# Mutating a minibinder against an Acetobacteraceae monooxygenase

The target is an FAD-dependent monooxygenase from Acetobacteraceae.

Target sequence: MADRYRIGRVFIAGDAAHVHPPTGGQGLNTSVQDAYNLGWKLASVLAEVPEVLLDSYEAERRPIASNMLRLSTRLLGEAKQGTMRRNREARQMDLCYCDSSLNVPGSVGGKVQAGDRAPDAPCRGQAGQRTRLFMVFKGPHWTLLGYQPHDRPSAIAGVRIVTVGAGQELVDEDGHIAEAYGIEPGQWVFVRPDGYIAGIFSSDDLEAQLSRYLAHVLPPRPADTFEGL

Starting binder: PLPFTDEELIAIFRALAAQSDSPEHREAVSFSAADVLYAFVRALARRDGSISPEERLEELVAKFRAEGIPVYDEFVAEARRRLRR

The two are predicted to dock like this:
Amino acid sequence: MADRYRIGRVFIAGDAAHVHPPTGGQGLNTSVQDAYNLGWKLASVLAEVPEVLLDSYEAERRPIASNMLRLSTRLLGEAKQGTMRRNREARQMDLCYCDSSLNVPGSVGGKVQAGDRAPDAPCRGQAGQRTRLFMVFKGPHWTLLGYQPHDRPSAIAGVRIVTVGAGQELVDEDGHIAEAYGIEPGQWVFVRPDGYIAGIFSSDDLEAQLSRYLAHVLPPRPADTFEGL
Amino acid sequence: PLPFTDEELIAIFRALAAQSDSPEHREAVSFSAADVLYAFVRALARRDGSISPEERLEELVAKFRAEGIPVYDEFVAEARRRLRR
């Protein structure tokens, strides 16, 4: 019984995920990406997020593992028959959780979309220091990235709210963020703890869409303070 | 209550930690492993406040290591840092 709460992907990983692709255009070990996907979901469920979140681990990672197995089997067959040629699919396969249940319905599409890995981009901090978006996304938190927003939403436990613009936490002086994301003033990008985009919103929709979504992916209570220990 | 038994959590953490067999993979996995350690410590501390969360972490790490689970110092350091927030 492949239970939705088990590490049922272990059979797939044990059988297929250790085939090292000769050129893998992604550059990341599939096992490492499985860990990145599972860890924050498990931690969330331990913090009383609904267990159904764990179903997304299999739903997101099984198709990736199946594609790698299928590709590896084809490459092995080509090598045995002396017809080995680099498959463009293997070198240029992009990771997207495009059908994930974790993608927010009604997210704006464009140059990037819900399910994509959030692009990195060079930028500057408030004091002019050089930094990159991946430094902002790094950590056990969700990130809500606002591009030249009108208003800032109220603080949300478990969500790092960061704004981009003149005099804001980040400055997109050379336009690298705008170019990487195709993002316009007033738009917000919601990024998962594993660095994937859950959704893109205008300021008009932000709080309505986030309120319902957050109830499904954040703990029902703020992090506790340990007292009387 | 926890959604998993202790045995299930041990098995899942072992599988997660096994993804970090090399030093470069270990660093990449350290945030995910630390997230799970931190969340587990918090869940246990909510059920039993007889020791501090930091003491709970050391207890849990010792238990996992006694089971042969590779709980690397990088994982523990990150989990400890989060507990101090």

All structures and effects on binding described here are computed predictions, not measurements.

## Ser20Gly + Asp35Gln

This variant is likely to bind far more avidly than the starting design. Binder position 20 makes no steady contact before or after. In helix 2, Gln35 keeps the aspartate's contacts with target Ala43 and Pro140 and adds Trp40. A longer, neutral side chain plausibly suits this nonpolar patch, though the glycine may contribute too. The variant becomes the reference.

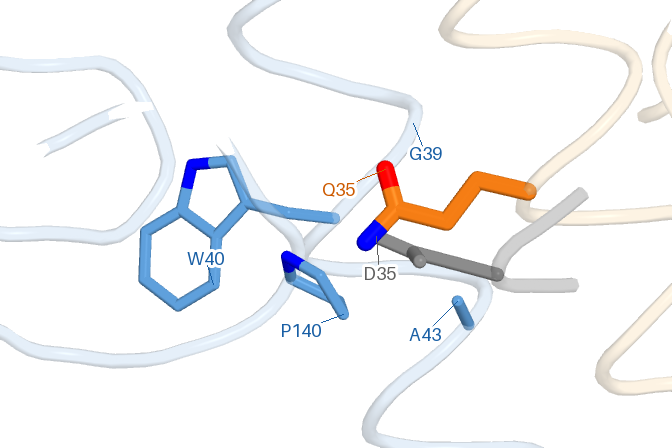
Asp35Gln, with the old side chain gray, the new one orange, and target Gly39, Trp40, Ala43 and Pro140 blue. Throughout, dashed lines are the polar contacts of just the one model drawn; only those that persist from model to model count as bonds in the text.

## Phe4Asn + Ala11Val + Val36Tyr

Here the predicted binding is far worse, with no reliable placement of the binder. In the reference, Phe4 lies against target Leu42, Val45, Leu46 and Leu54, Val36 meets target Gly39 and Leu42, and Ala11 has no steady partner. Asparagine probably serves the greasy patch poorly, and tyrosine may be too large against the target helix.

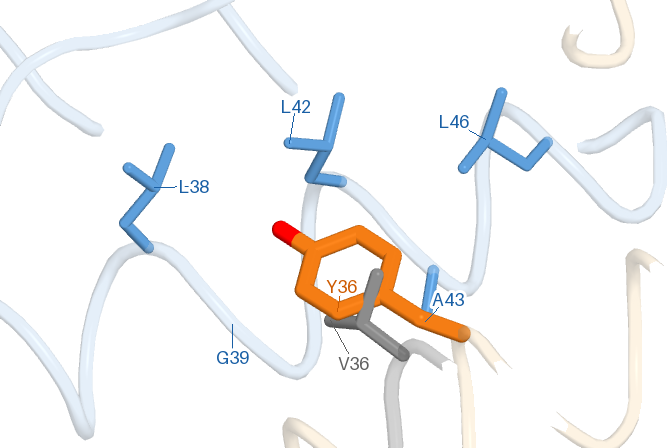
Val36Tyr beside target Leu38, Gly39, Leu42, Ala43 and Leu46.

## Ala11His + Leu16Tyr + Arg46Glu

These mutations are predicted to weaken binding greatly. Tyr16 trades the leucine's contact with target Ala35 for Leu38 and a hydrogen bond to Tyr57, while binder position 11 stays unengaged. Glu46 loses the arginine's hydrogen bond to the target Leu46 backbone and its contact with Thr225. Binder Gln19 and Gln35 also lose contacts, so the gains seem outweighed.

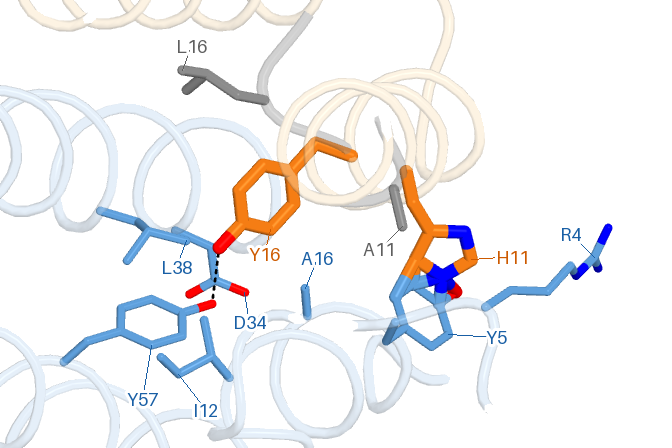
Leu16Tyr and Ala11His, with the old binder overlaid on the new pose, near target Asp34, Leu38 and Tyr57.

## Gln19Ala + Phe40Leu + Arg47Gln

With these mutations, predicted affinity rises sharply. Ala19, in helix 1, still touches target Ser31 but gives up the glutamine's hydrogen bond to it and the contact with Ala35. Leu40 settles against target Leu46, which the phenylalanine only grazed, and binder position 47 has no steady partner either way. Closer nonpolar packing may be the benefit, but no mutation is isolated. This is the new reference.

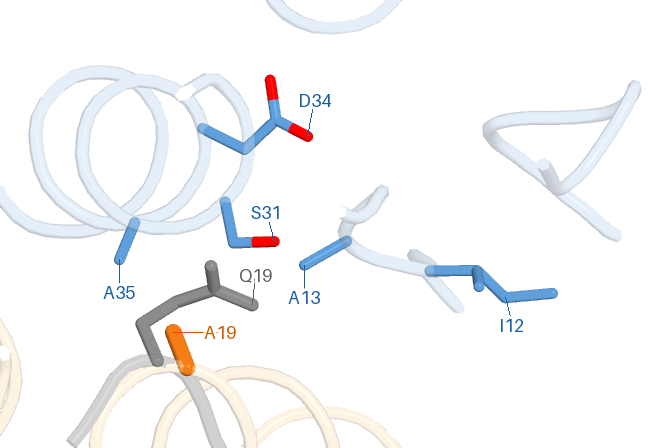
Gln19Ala beside target Ile12, Ala13, Ser31, Asp34 and Ala35.

## Asp6Met + Ala45Leu + Ser52Asp

This combination seems to help predicted binding, although none of these positions contacts the target steadily, before or after. Elsewhere, binder Phe13 gains target Leu42 and His25 hydrogen-bonds to target Ser31, while binder His25 and Val29 leave target Val32. The effect is presumably indirect. These mutations join the reference.

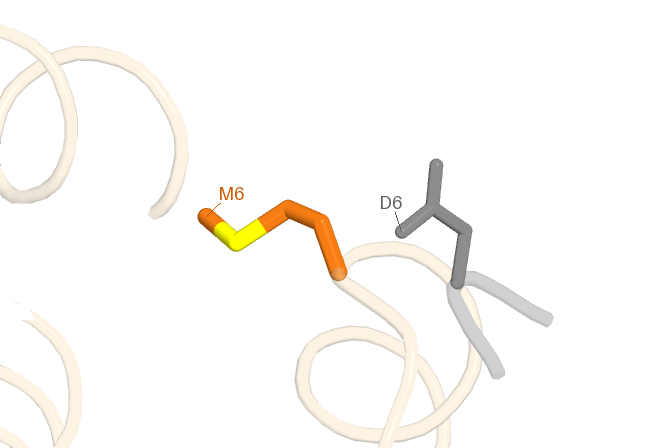
Asp6Met, with no target residue close enough to draw.

## Ile12Glu + Ala19Ile

The variant is expected to bind far less avidly than the reference, and its pose is uncertain. Binder Ile12 normally rests on target Leu42, an unpromising neighbor for a carboxylate. Ala19 just brushes target Ala13, Gly14 and Ser31, where a branched isoleucine may not fit.

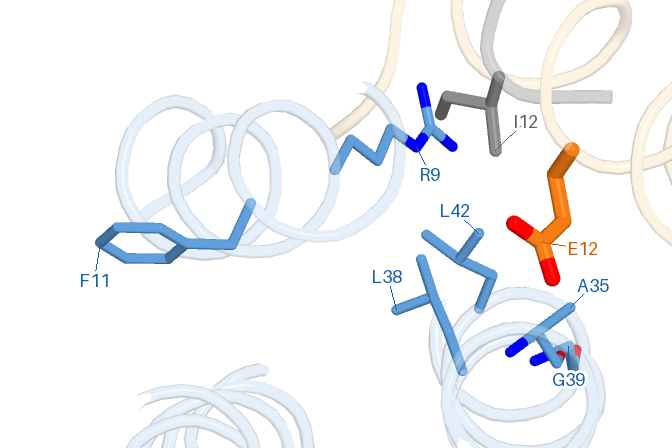
Ile12Glu among target Arg9, Phe11, Ala35, Leu38, Gly39 and Leu42.

## Met6Val + His25Asn + Gln35His

This one is modelled as binding far worse, without a dependable pose. Binder Met6 has no steady contact to lose, but His25 hydrogen-bonds to target Ser31, backbone included, and Gln35 spans target Trp40, Ala43 and Pro140. Either of those sites could be responsible; a rigid imidazole, for instance, may not follow the glutamine's path.

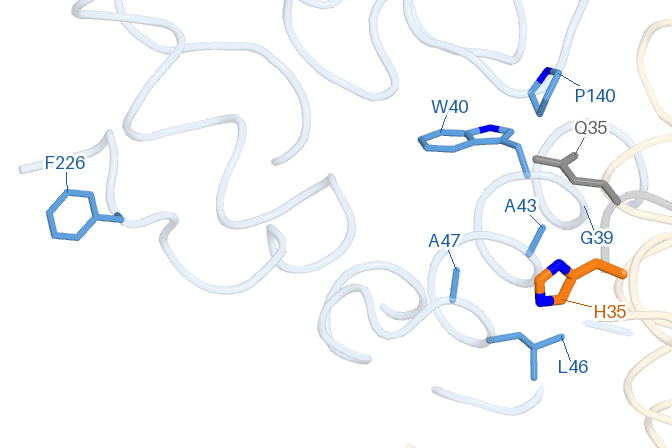
Gln35His near target Trp40, Ala43, Pro140 and Phe226.

## His25Ile + Ala28Ile + Gln35Ser

The calculation predicts much weaker binding for this set. Ile25 touches target Val32 but cannot make the histidine's hydrogen bonds to Ser31. Ile28 keeps only target Tyr36 of the alanine's partners, losing Val32. Ser35 loses target Trp40 and scarcely reaches Ala43 and Pro140, suggesting it is too short.

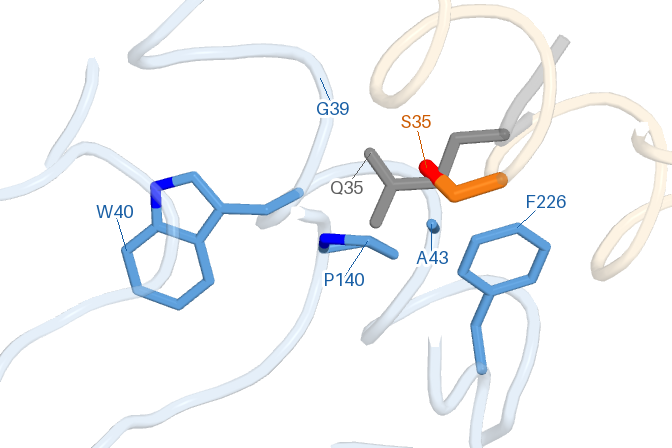
Gln35Ser with target Gly39, Trp40, Ala43, Pro140 and Phe226.

## Ala19Gly + His25Asn + Phe75Glu

Computed affinity stays about where it was, and the reference is unchanged. Gly19 makes a backbone hydrogen bond to target Ser31, and Asn25 retains a hydrogen bond to that serine. Binder position 75, in helix 4, has no steady contact either way. Asn25 is thus tolerated in this company, which points tentatively to Gln35His in the earlier variant containing both.

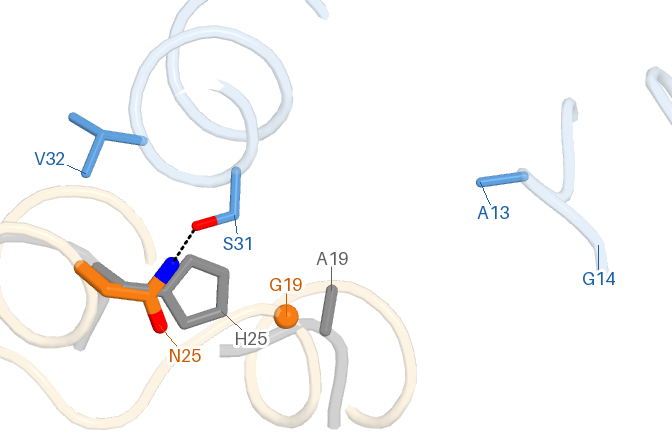
His25Asn and Ala19Gly beside target Ala13, Gly14, Ser31 and Val32.

## Ser22Asp + Leu44Glu

This pair seems to hurt predicted binding badly. Asp22 loses the loop serine's faint contact with target Asn29 and Val32, and binder position 44 makes no steady contact in either form. The pose shifts, parting binder Phe13 from target Leu42 and binder Leu16 from target Leu38. The mutated residues' own contacts do not explain so large an effect.

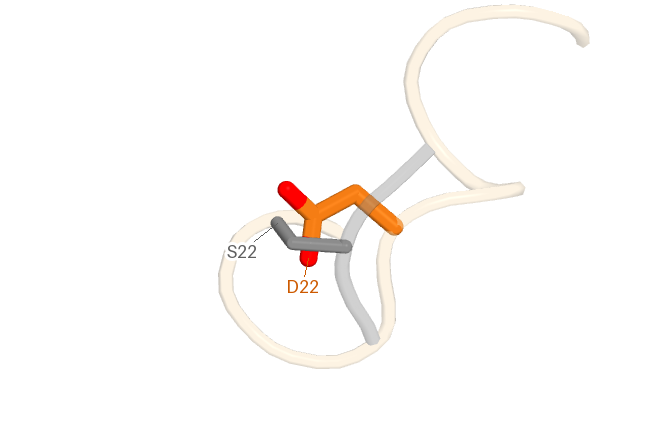
Ser22Asp, with the old binder overlaid on the new pose and no target residue close enough to draw.

## Val29Ala + Ala43Met + Arg82Glu

The variant is likely to bind far less avidly than the reference. Binder positions 29 and 43 make at most glancing contacts. Arg82, however, lies along target Phe226 and Glu227 and hydrogen-bonds to the latter's backbone, and Glu82 does none of this, perhaps repelled by the acidic surroundings. The pose shifts, and binder Phe4 loses target Val45 and Leu46.

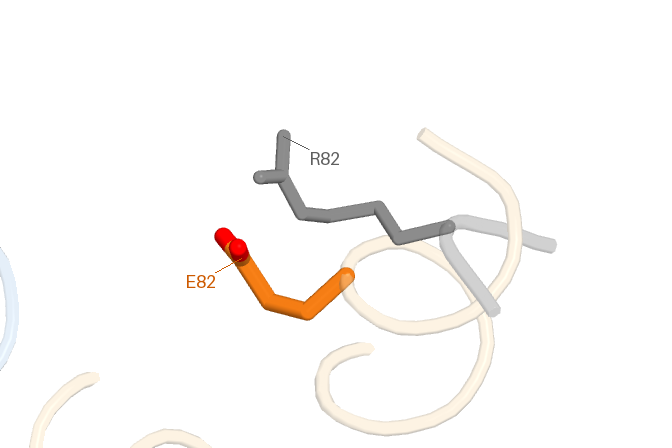
Arg82Glu, with the old binder overlaid on the new pose and no target residue close enough to draw.

## Pro3Ser + Arg46Tyr + Arg85Glu

Predicted binding is far worse here, and no convincing pose emerges. Binder Pro3 normally sits against target Val45 and Leu46, while Arg85 has no steady partner. Binder Arg46, despite the nearby positive charge of target Arg221, forms salt bridges with target Glu48 and Asp224. Tyrosine cannot replace these, a plausible part of the loss.

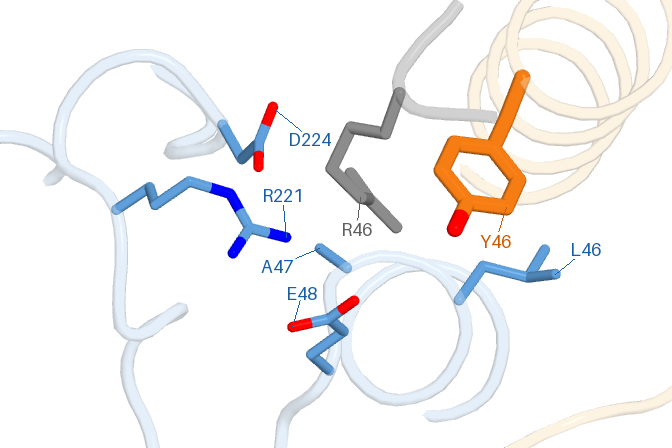
Arg46Tyr, overlaid on the reference pose, near target Leu46, Glu48, Arg221 and Asp224.

## Ala19Asp + Val36His

These mutations are predicted to weaken binding severely, leaving the pose unresolved. Binder Val36 fits against target Gly39, Leu42 and Ala43, where histidine, like tyrosine earlier, may be too large and polar. Asp19 would put a charge where alanine skims target Ala13, Gly14 and Ser31. Either could be costly.

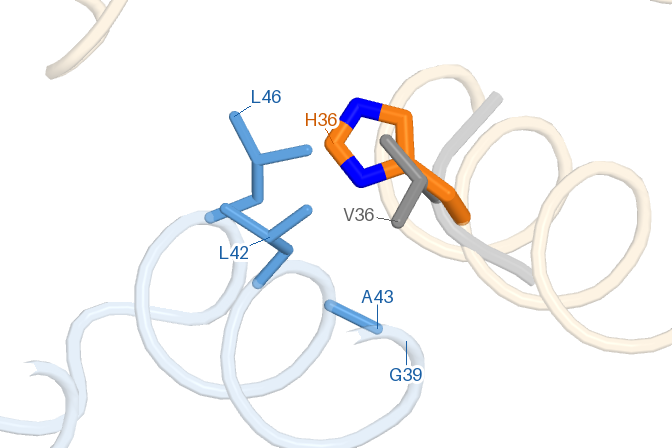
Val36His against target Gly39, Leu42, Ala43 and Leu46.

## Glu8Trp + Ala28Ile + Gln35Phe

With this set, predicted affinity falls, though less steeply. Ile28 adds target Ala35 to its contacts, and Phe35 adds target Phe226. But Trp8 gives up the glutamate's salt bridge with target Arg9 and moves onto Leu42, which binder Ile12 no longer touches. The extra bulk apparently does not repay these losses.

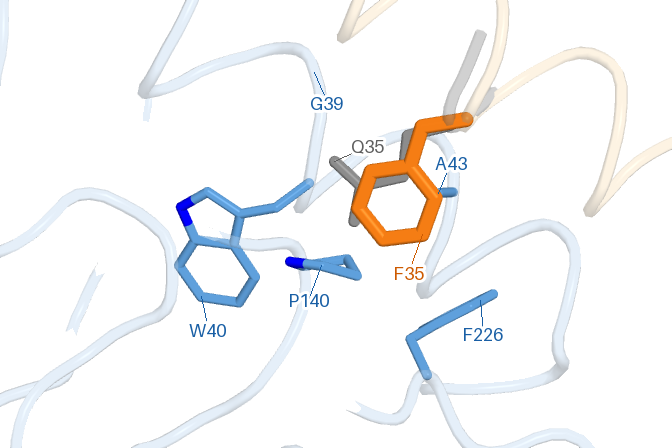
Gln35Phe with target Gly39, Trp40, Ala43, Pro140 and Phe226.

## Phe4Ile + Glu8Pro + Arg42Lys

This combination seems very damaging to predicted binding and yields no trustworthy pose. Isoleucine may not cover the nonpolar patch under binder Phe4. Pro8 cannot pair with target Arg9 and may distort helix 1. Lysine keeps the charge of binder Arg42 but might not bridge target Asp224 and the Ala223 backbone as arginine does.

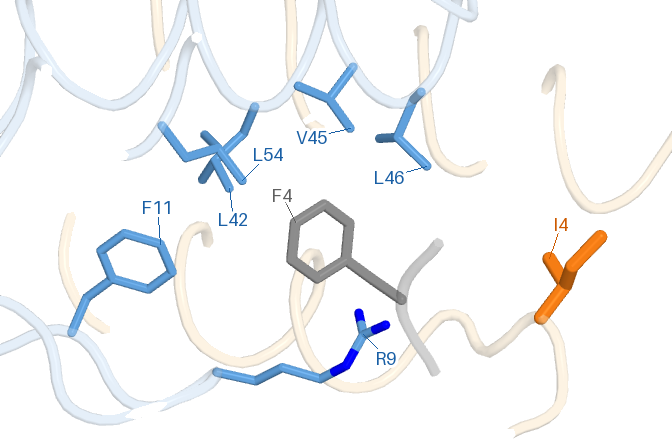
Phe4Ile, overlaid on the reference pose, near target Leu42, Val45, Leu46 and Leu54.

## The final design

The best design carries Asp6Met + Gln19Ala + Ser20Gly + Asp35Gln + Phe40Leu + Ala45Leu + Arg47Gln + Ser52Asp. It is predicted to bind far better than the start, with a confidently modelled interface.

Final binder: PLPFTMEELIAIFRALAAAGDSPEHREAVSFSAAQVLYALVRALLRQDGSIDPEERLEELVAKFRAEGIPVYDEFVAEARRRLRR

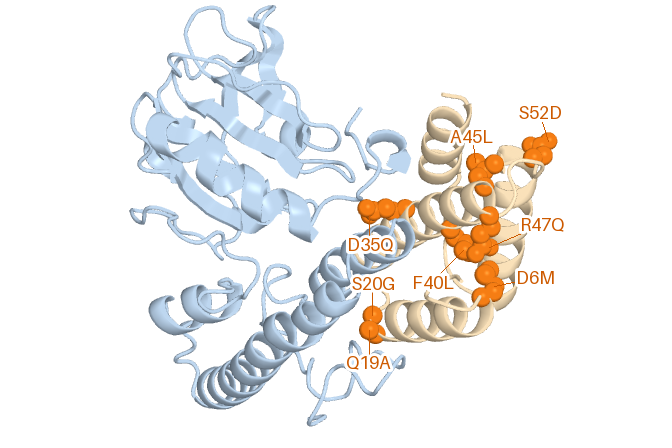
The final complex, with the target pale blue, the binder pale orange and side chains that differ from the start as orange spheres.

## What this target wants

Because mutations always came in groups, preferences at single positions remain inferences. The predictions favor nonpolar cover for the target helix bearing Leu38, Leu42, Val45 and Leu46, supplied by binder Pro3, Phe4, Ile12, Phe13, Leu16 and Leu40, with a compact Val36 opposite target Gly39. They favor glutamine at binder position 35, against target Trp40, Ala43 and Pro140. Near target Ser31, they favor a small residue at binder position 19 and a hydrogen-bonding one at 25.

Around this core, the favored binder offers Glu8 to target Arg9, and Arg42, Arg46 and Arg82 to the acidic region of target Glu48, Asp224 and Glu227. The predictions argue against replacing those arginines or Phe4, placing acids at binder positions 12 or 19, or putting rings at 35 or 36.